The target is a cupin from Chloroflexota.

Target sequence: MAEIQVVHPDGLEVEIQSGAMTRLAGVSEGLTGSTGIHLAIATIPPHCASSPHYHVNCESAIYVVKGHGRFVIGDNLDQELPIGPGDFIYVPAEAVHQPINDDSEDMEIIVARNTPVEIVVEVEPAKS

Starting binder sequence: GKTPAQLSLEELIQFLLELREYARERGLRVTIQPQIMPESRGVKIQITLNGEAIRMNSLEELWEAIQEYPIIREGYEAFLRKHGL

Predicted structure:
């Protein structure tokens, strides 16, 4: 039977990087036994980006804690959505996106997803 | 049996999903995080088993992990057998 758990910052689970974006999970199957939700903090250093990618099998909900930048989206990475502190972002399955930090400080986002196993496909940019 | 490099992308994804279930059935805490680059056939995979992270940056390294870690090997063999591969 699952129990209520508090995970403190020094107990976070280090996850695989996406480009320059690092992730630390506080709620995950491996750490807390959760099977329906996953919650992590992601950090993108100044003027850096994650890899362009999509998720095969899950939705993501994202909250921007700090930093200003954009999500580059679309199959050709040709649309941009500005993001900043306090914004909420919904990413459906199979939607190509690339978070980019345009700020001089770290961008921090909270990322939730509805699966314990996130299948990520990285996208090579089309030549224009 | 086939090596991971001989699997289709769909088969590789299915293996990883079934490996998770195989490990869970045996009481292991497991996290599997695949990042797949289909055009180059590249992969980056992290498997965490009871807090120990196994990081792979290629299909060759996945094959090495299958040969090195009994739970991963057993899951792979079960996957191949289940799907007639």
């Amino acid at each position: 039977m699952a129990e209520i758990q508090v995970v403190h910052p020094d107990g976070l689970e280090v996850e695989i990087q996406s480009g320059a974006m690092t992730r630390l999970a506080g709620v995950s199957e491996g750490l807390t036994g959760s099977t329906g939700i996953h919650l992590a903090i992601a950090t993108i250093p100044p003027h850096c980006a994650s890899s362009p990618h999509y998720h095969v099998n899950c939705e993501s909900a994202i909250y921007v804690v700090k930093g200003h930048g954009r999500f580059v989206i679309g199959d050709n990475l040709d649309q941009e959505l500005p993001i900043g502190p306090g914004d909420f972002i919904y990413v459906p399955a199979e939607a190509v996106h690339q978070p980019i930090n345009d700020d001089s400080e770290d961008m921090e986002i909270i990322v939730a997803r509805n699966t314990p196993v996130e299948i990520v496909v990285e996208v090579e940019p089309a030549k224009s | 049996g086939k090596t991971p490099a001989q699997l289709s992308l769909e088969e590789l994804i299915q293996f990883l999903l079934e490996l998770r279930e195989y490990a869970r059935e045996r009481g292991l805490r497991v996290t599997i995080q695949p990042q797949i680059m289909p055009e180059s056939r590249g992969v980056k995979i992290q498997i965490t088993l009871n807090g120990e992270a196994i990081r792979m940056n290629s299909l060759e390294e996945l094959w090495e992990a299958i040969q090195e870690y009994p739970i991963i090997r057993e899951g792979y063999e079960a996957f191949l057998r289940k799907h007639g591969l």

All structures and binding outcomes described here come from computation rather than experiment.

Gln33→Tyr, in the binder's first strand, is predicted to weaken binding. The glutamine lies against target Glu15 and Ile16, hydrogen bonding to the former and to the backbone of the latter. With tyrosine, the complex cannot be modelled reliably, perhaps because the ring is too bulky for this site.

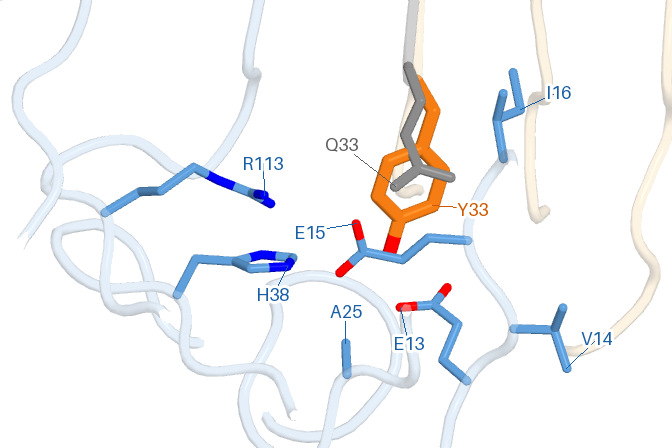
Gln33→Tyr near target Glu15, Ile16 and Arg113, with the old side chain gray, the new one orange and target residues blue. Only one of the repeated predictions is pictured each time, with dashes for its possible hydrogen bonds; the text goes by what most predictions agree on, which may be fewer bonds.

Arg20→Tyr, in the first helix, is predicted to strengthen binding greatly. The arginine forms a salt bridge with target Glu29 and touches Val117. Tyrosine hydrogen bonds to Glu29 instead and rests against target Glu29, Pro116 and Val117, while binder Ile32 gains a backbone hydrogen bond to Pro116. The ring's broader fit seems to outweigh the loss of salt bridges, both here and at binder Arg24. This design becomes the parent sequence, on which further mutations are made.

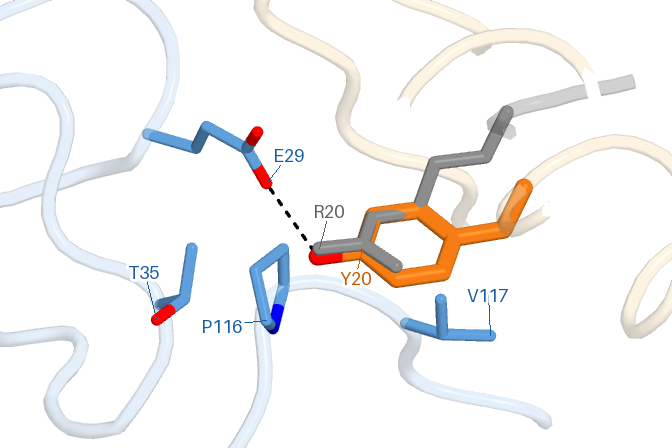
Arg20→Tyr beside target Glu29, Pro116 and Val117.

Thr31→Asp, in the first strand, is expected to hurt. The threonine's contact with target Pro116 gives way to a hydrogen bond with the Gly30 backbone, and the new carboxylate sits near target Glu13. In this background, repulsion and lost packing may cost more than the bond returns.

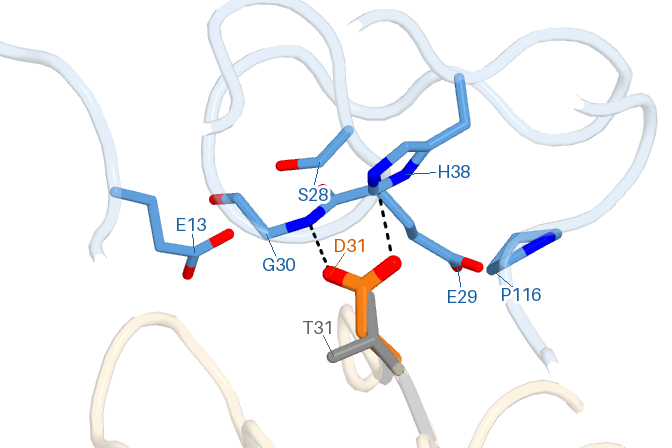
Thr31→Asp with target Glu13, Gly30 and Pro116.

With Ile32→Phe, the design is predicted to bind far worse. The isoleucine touches target Val117 while its backbone pairs with Pro116 and Glu118, as neighboring strands do in a sheet. Phenylalanine keeps the Val117 contact but loses that pairing, suggesting that its bulk pushes the strands apart.

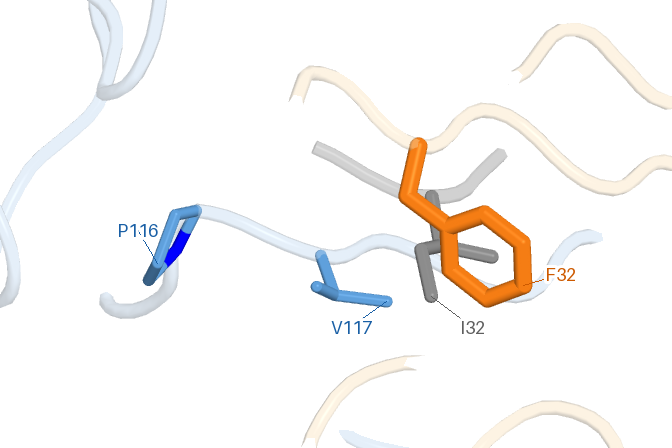
Ile32→Phe against target Pro116 and Val117.

Ile13→Met/Tyr20→Met, both in the first helix, is predicted to weaken binding sharply. In the parent sequence, Ile13 rests on target Ile119 and Tyr20 spans target Glu29, Pro116 and Val117. Flexible methionine offers neither a branched shape nor a ring and hydroxyl, but no dependable complex emerges, and the two effects cannot be separated.

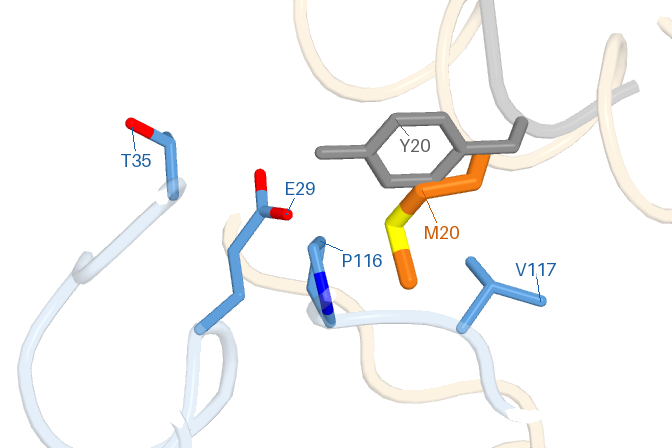
Tyr20→Met near target Glu29, Pro116 and Val117.

Gln33→Glu/Arg55→Val is expected to hurt. Binder Gln33 hydrogen bonds to target Glu15 and Glu118, whereas glutamate faces both with a like charge, despite gaining a salt bridge to target Arg113. In the third strand, valine gives up the arginine's hydrogen bond to the target Val14 backbone. Either change could contribute.

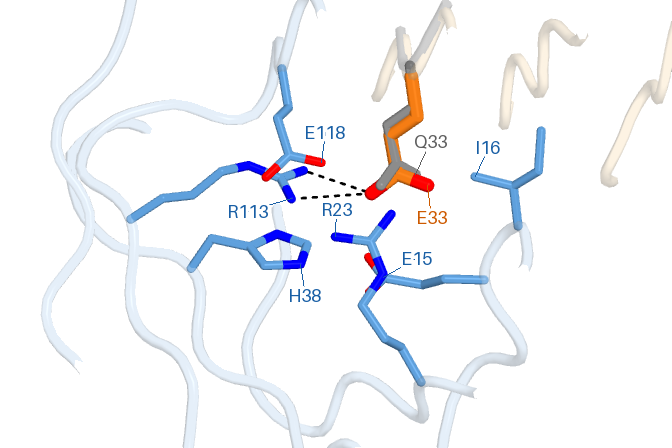
Gln33→Glu among target Glu15, Arg113 and Glu118.

Gln33→Val is predicted to weaken binding considerably. The short, nonpolar side chain only grazes target Glu15, Ile16 and Glu118 and cannot replace the amide's hydrogen bonds. Binder Ile32 also loses its backbone bond to target Pro116, so the disturbance appears to spread along the strand.

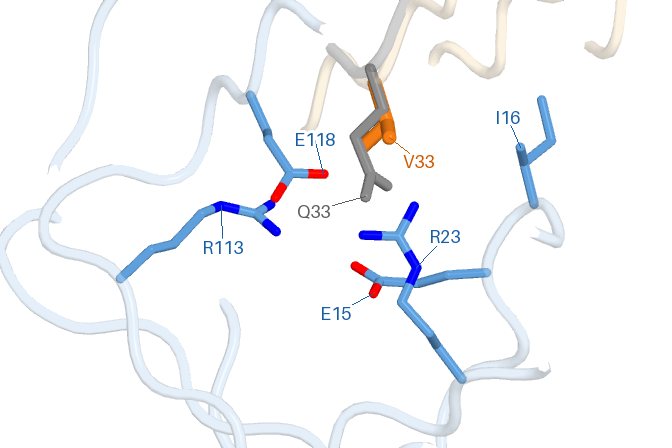
Gln33→Val with target Glu15, Ile16 and Glu118.

A design carrying Gln46→Lys, in the second strand, is predicted to bind worse. Lysine keeps the hydrogen bond to the target Val14 backbone and adds a salt bridge to Glu13 and contact with Ile16. However, binder Gln33 loses its hold on target Ile16 and Glu118, which may outweigh those gains.

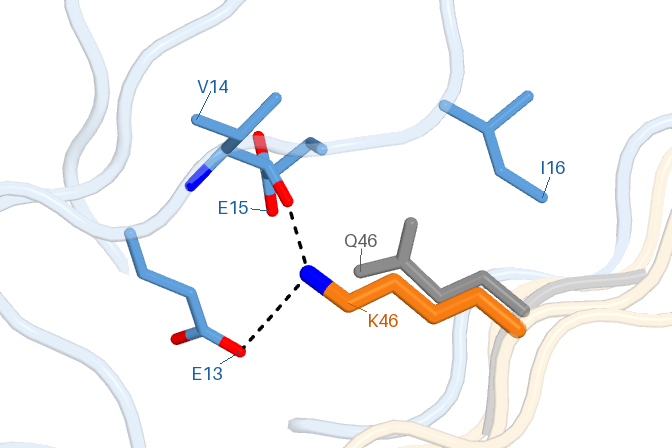
Gln46→Lys beside target Glu13, Val14 and Ile16.

Leu17→Pro, in the first helix, is expected to hurt. Both residues touch target Ile119, although binder Arg29 loses a hydrogen bond to the target Gly30 backbone. Proline lacks the amide hydrogen that a helix relies on, so strain within the binder is a plausible cause.

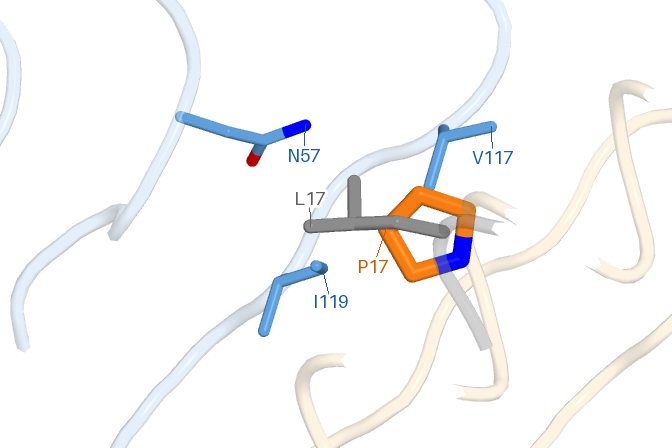
Leu17→Pro near target Asn57, Val117 and Ile119.

Arg24→His, further along that helix, is expected to help. The arginine scarcely reaches target Glu29 in the parent sequence, while histidine hydrogen bonds to it, as does the backbone of binder Val30. The compact ring may place a donor more precisely than the long, flexible arginine. His24 joins Tyr20 in the parent sequence.

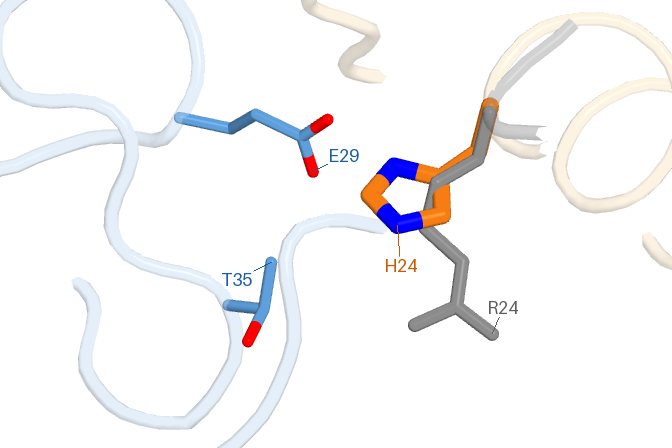
Arg24→His with target Glu29 and Thr35.

Thr31→Asp/Pro34→Ala, both in the first strand, is predicted to strengthen binding. Threonine now makes only glancing contacts, whereas aspartate hydrogen bonds to the backbone of target Glu29 and Gly30, though it lies near Glu13. Alanine gives up the proline's contact with target Ile119 but keeps the backbone bond to Val120 and adds another to Glu118, as its free amide hydrogen allows. Since Asp31 alone was unfavorable earlier, fuller strand pairing is an attractive explanation, but alanine is not tested alone and the background has changed. Both mutations pass into the parent sequence.

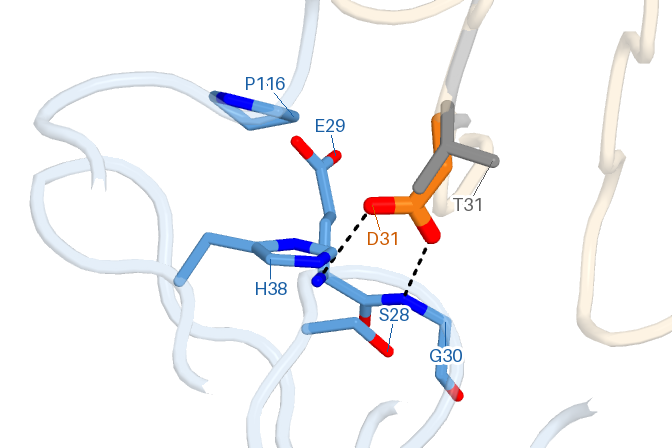
Thr31→Asp beside target Glu29, Gly30 and Pro116.

Pro38→His, in the loop after the first strand, is predicted to leave binding about the same. Histidine retains the contact with target Val121 and adds a backbone hydrogen bond to Glu122. Extra pairing at this end seems to matter little, and the parent sequence keeps proline.

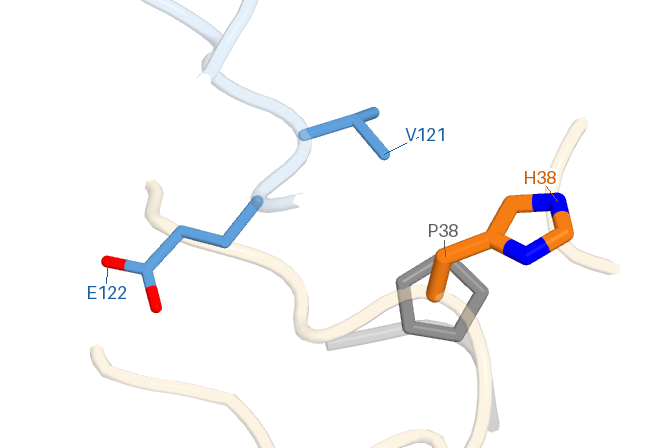
Pro38→His next to target Val121 and Glu122.

With Gln33→Arg, the design is predicted to bind worse. Arginine trades the hydrogen bond to target Glu15 for a salt bridge with Glu118, but approaches target Arg23 and Arg113. This patch carries both charges, which may explain why a neutral amide suits it better than either charged replacement.

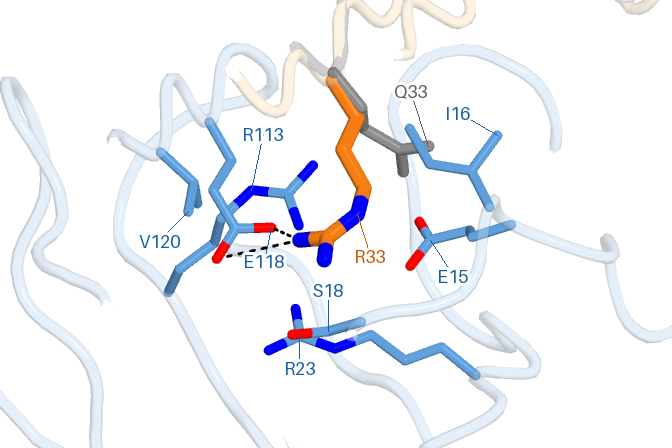
Gln33→Arg among target Glu15, Arg23, Arg113 and Glu118.

Arg29→Ser/Glu39→Leu, in the loops flanking the first strand, is expected to hurt. The arginine lies along target Glu29, Gly30 and Gly33 and hydrogen bonds to the backbone of Gly30 and Leu31; serine retains only the Glu29 contact. Binder position 39 touches target Glu124 with either side chain. The contacts point toward the missing arginine, though neither mutation is isolated.

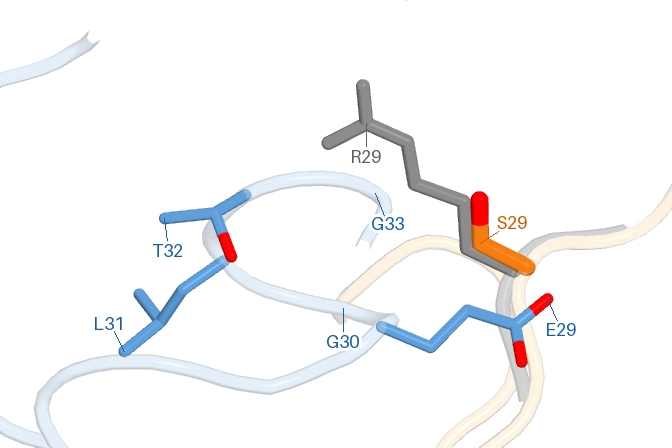
Arg29→Ser along target Glu29, Gly30, Leu31 and Gly33.

Ile32→Val is expected to make little difference. Valine preserves both the contact with target Val117 and the backbone pairing with Pro116 and Glu118. Unlike phenylalanine, it is compact and β-branched, which appears sufficient here. The parent sequence retains isoleucine.

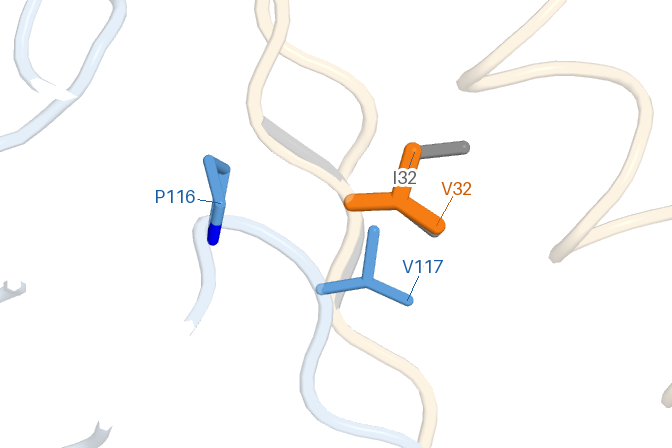
Ile32→Val against target Pro116 and Val117.

Ile36→Leu/Arg55→Val leaves predicted binding essentially unchanged. Leucine maintains the first strand's backbone bonds to target Val120 and Glu122 and adds contact with Ile119, while valine loses the arginine's bond to target Val14. The mutations may each be neutral or may cancel, and neither is carried forward.

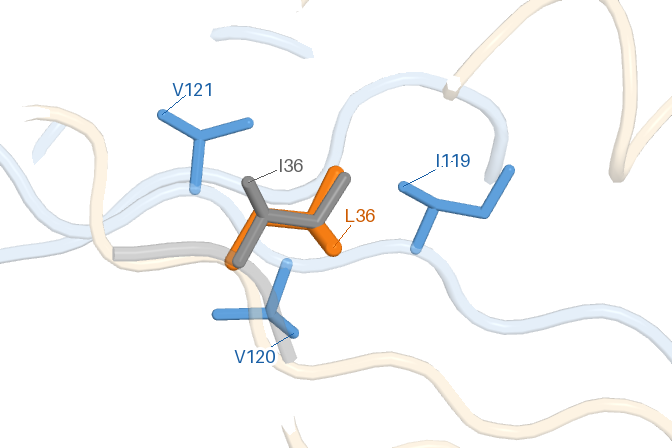
Ile36→Leu with target Ile119, Val120 and Val121.

Asp31→Tyr is predicted to weaken binding. Tyrosine reaches target Glu13, Glu15 and His38 and hydrogen bonds to Glu15, but abandons the aspartate's bonds to the backbone of target Glu29 and Gly30. In this parent sequence, holding that loop seems more valuable than covering additional surface.

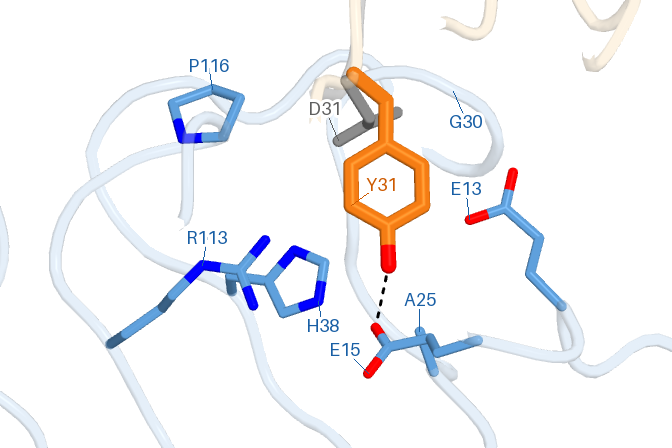
Asp31→Tyr near target Glu13, Glu15, Gly30 and His38.

The design with Asp31→Leu/Ile36→Tyr is predicted to bind worse. Leucine touches target Pro116 and removes the like charge near Glu13, but its side chain cannot hydrogen bond to the target loop. Tyrosine keeps the backbone pairing at binder position 36 and adds contact with target Ile119. The lost loop bonds are a possible cause, although a penalty from the larger ring cannot be excluded.

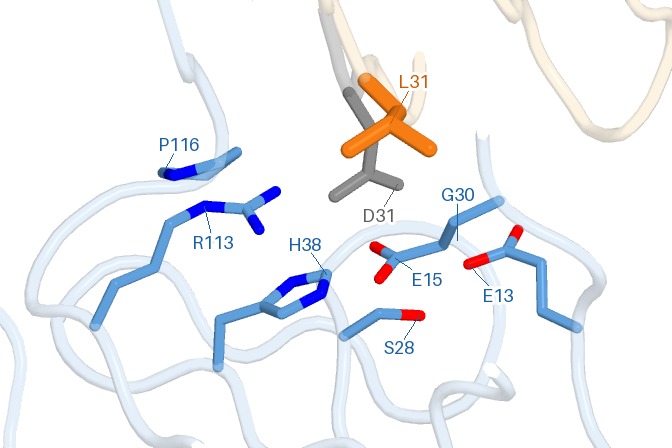
Asp31→Leu with target Glu13, Gly30 and Pro116.

Lys44→Phe, in the second strand, is expected to hurt severely. The lysine leans on target Ile16, and with phenylalanine the binder has no trustworthy placement on the target. That modest original contact does not explain so large an effect.

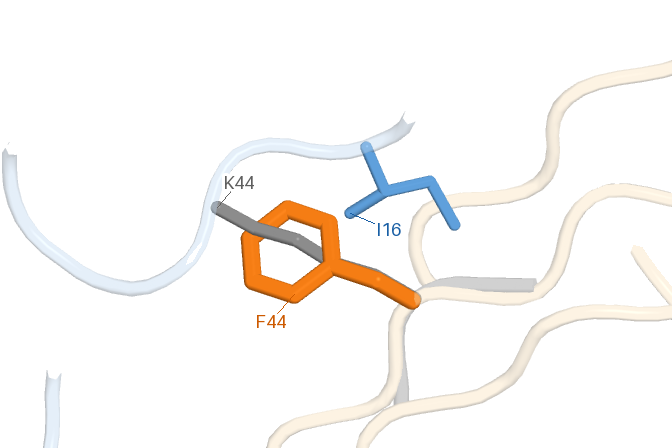
Lys44→Phe near target Ile16, with the variant laid onto the pose of the parent sequence.

The best design overall carries Arg20→Tyr/Arg24→His/Thr31→Asp/Pro34→Ala. It is predicted to bind far better than the starting binder, and its interface is modelled with confidence.

Final binder sequence: GKTPAQLSLEELIQFLLELYEYAHERGLRVDIQAQIMPESRGVKIQITLNGEAIRMNSLEELWEAIQEYPIIREGYEAFLRKHGL

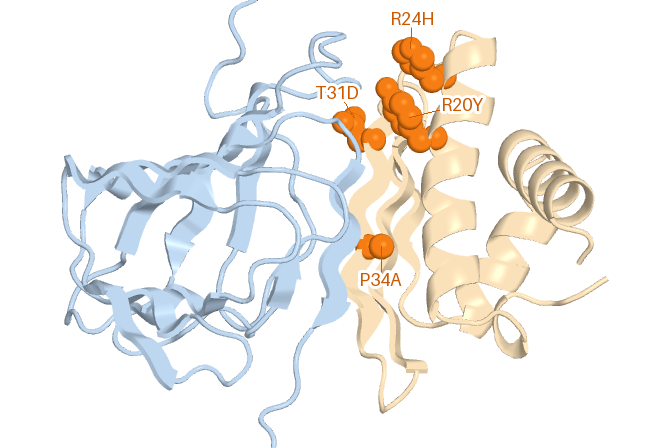
The whole final complex, with the target pale blue, the binder pale orange and side chains that differ from the start as orange spheres.

Against this target, the predictions favor a binder strand whose positions 32, 34 and 36 pair with the target backbone from Pro116 to Glu122. Binder position 32 suits isoleucine or valine. Alanine at 34 leaves an amide free for pairing and is favored together with Asp31, which holds the target loop at Glu29 and Gly30. At binder position 33, glutamine outperforms every alternative tried, probably because it hydrogen bonds among mixed charges without carrying one.

Beside the strand, the favored helix places hydrophobic Ile13 and Leu17 on target Ile119, the ring of Tyr20 over target Pro116 and Val117, and hydrogen bonds from Tyr20 and His24 on target Glu29. Binder Arg29 and Lys44 appear worth keeping, while position 38, and possibly 36 and 55, tolerate some change. The predictions argue against aromatic bulk at binder positions 31, 32, 33 and 44, against proline within the helix, and against new salt bridges that come at the expense of existing hydrogen bonds or bring like charges together.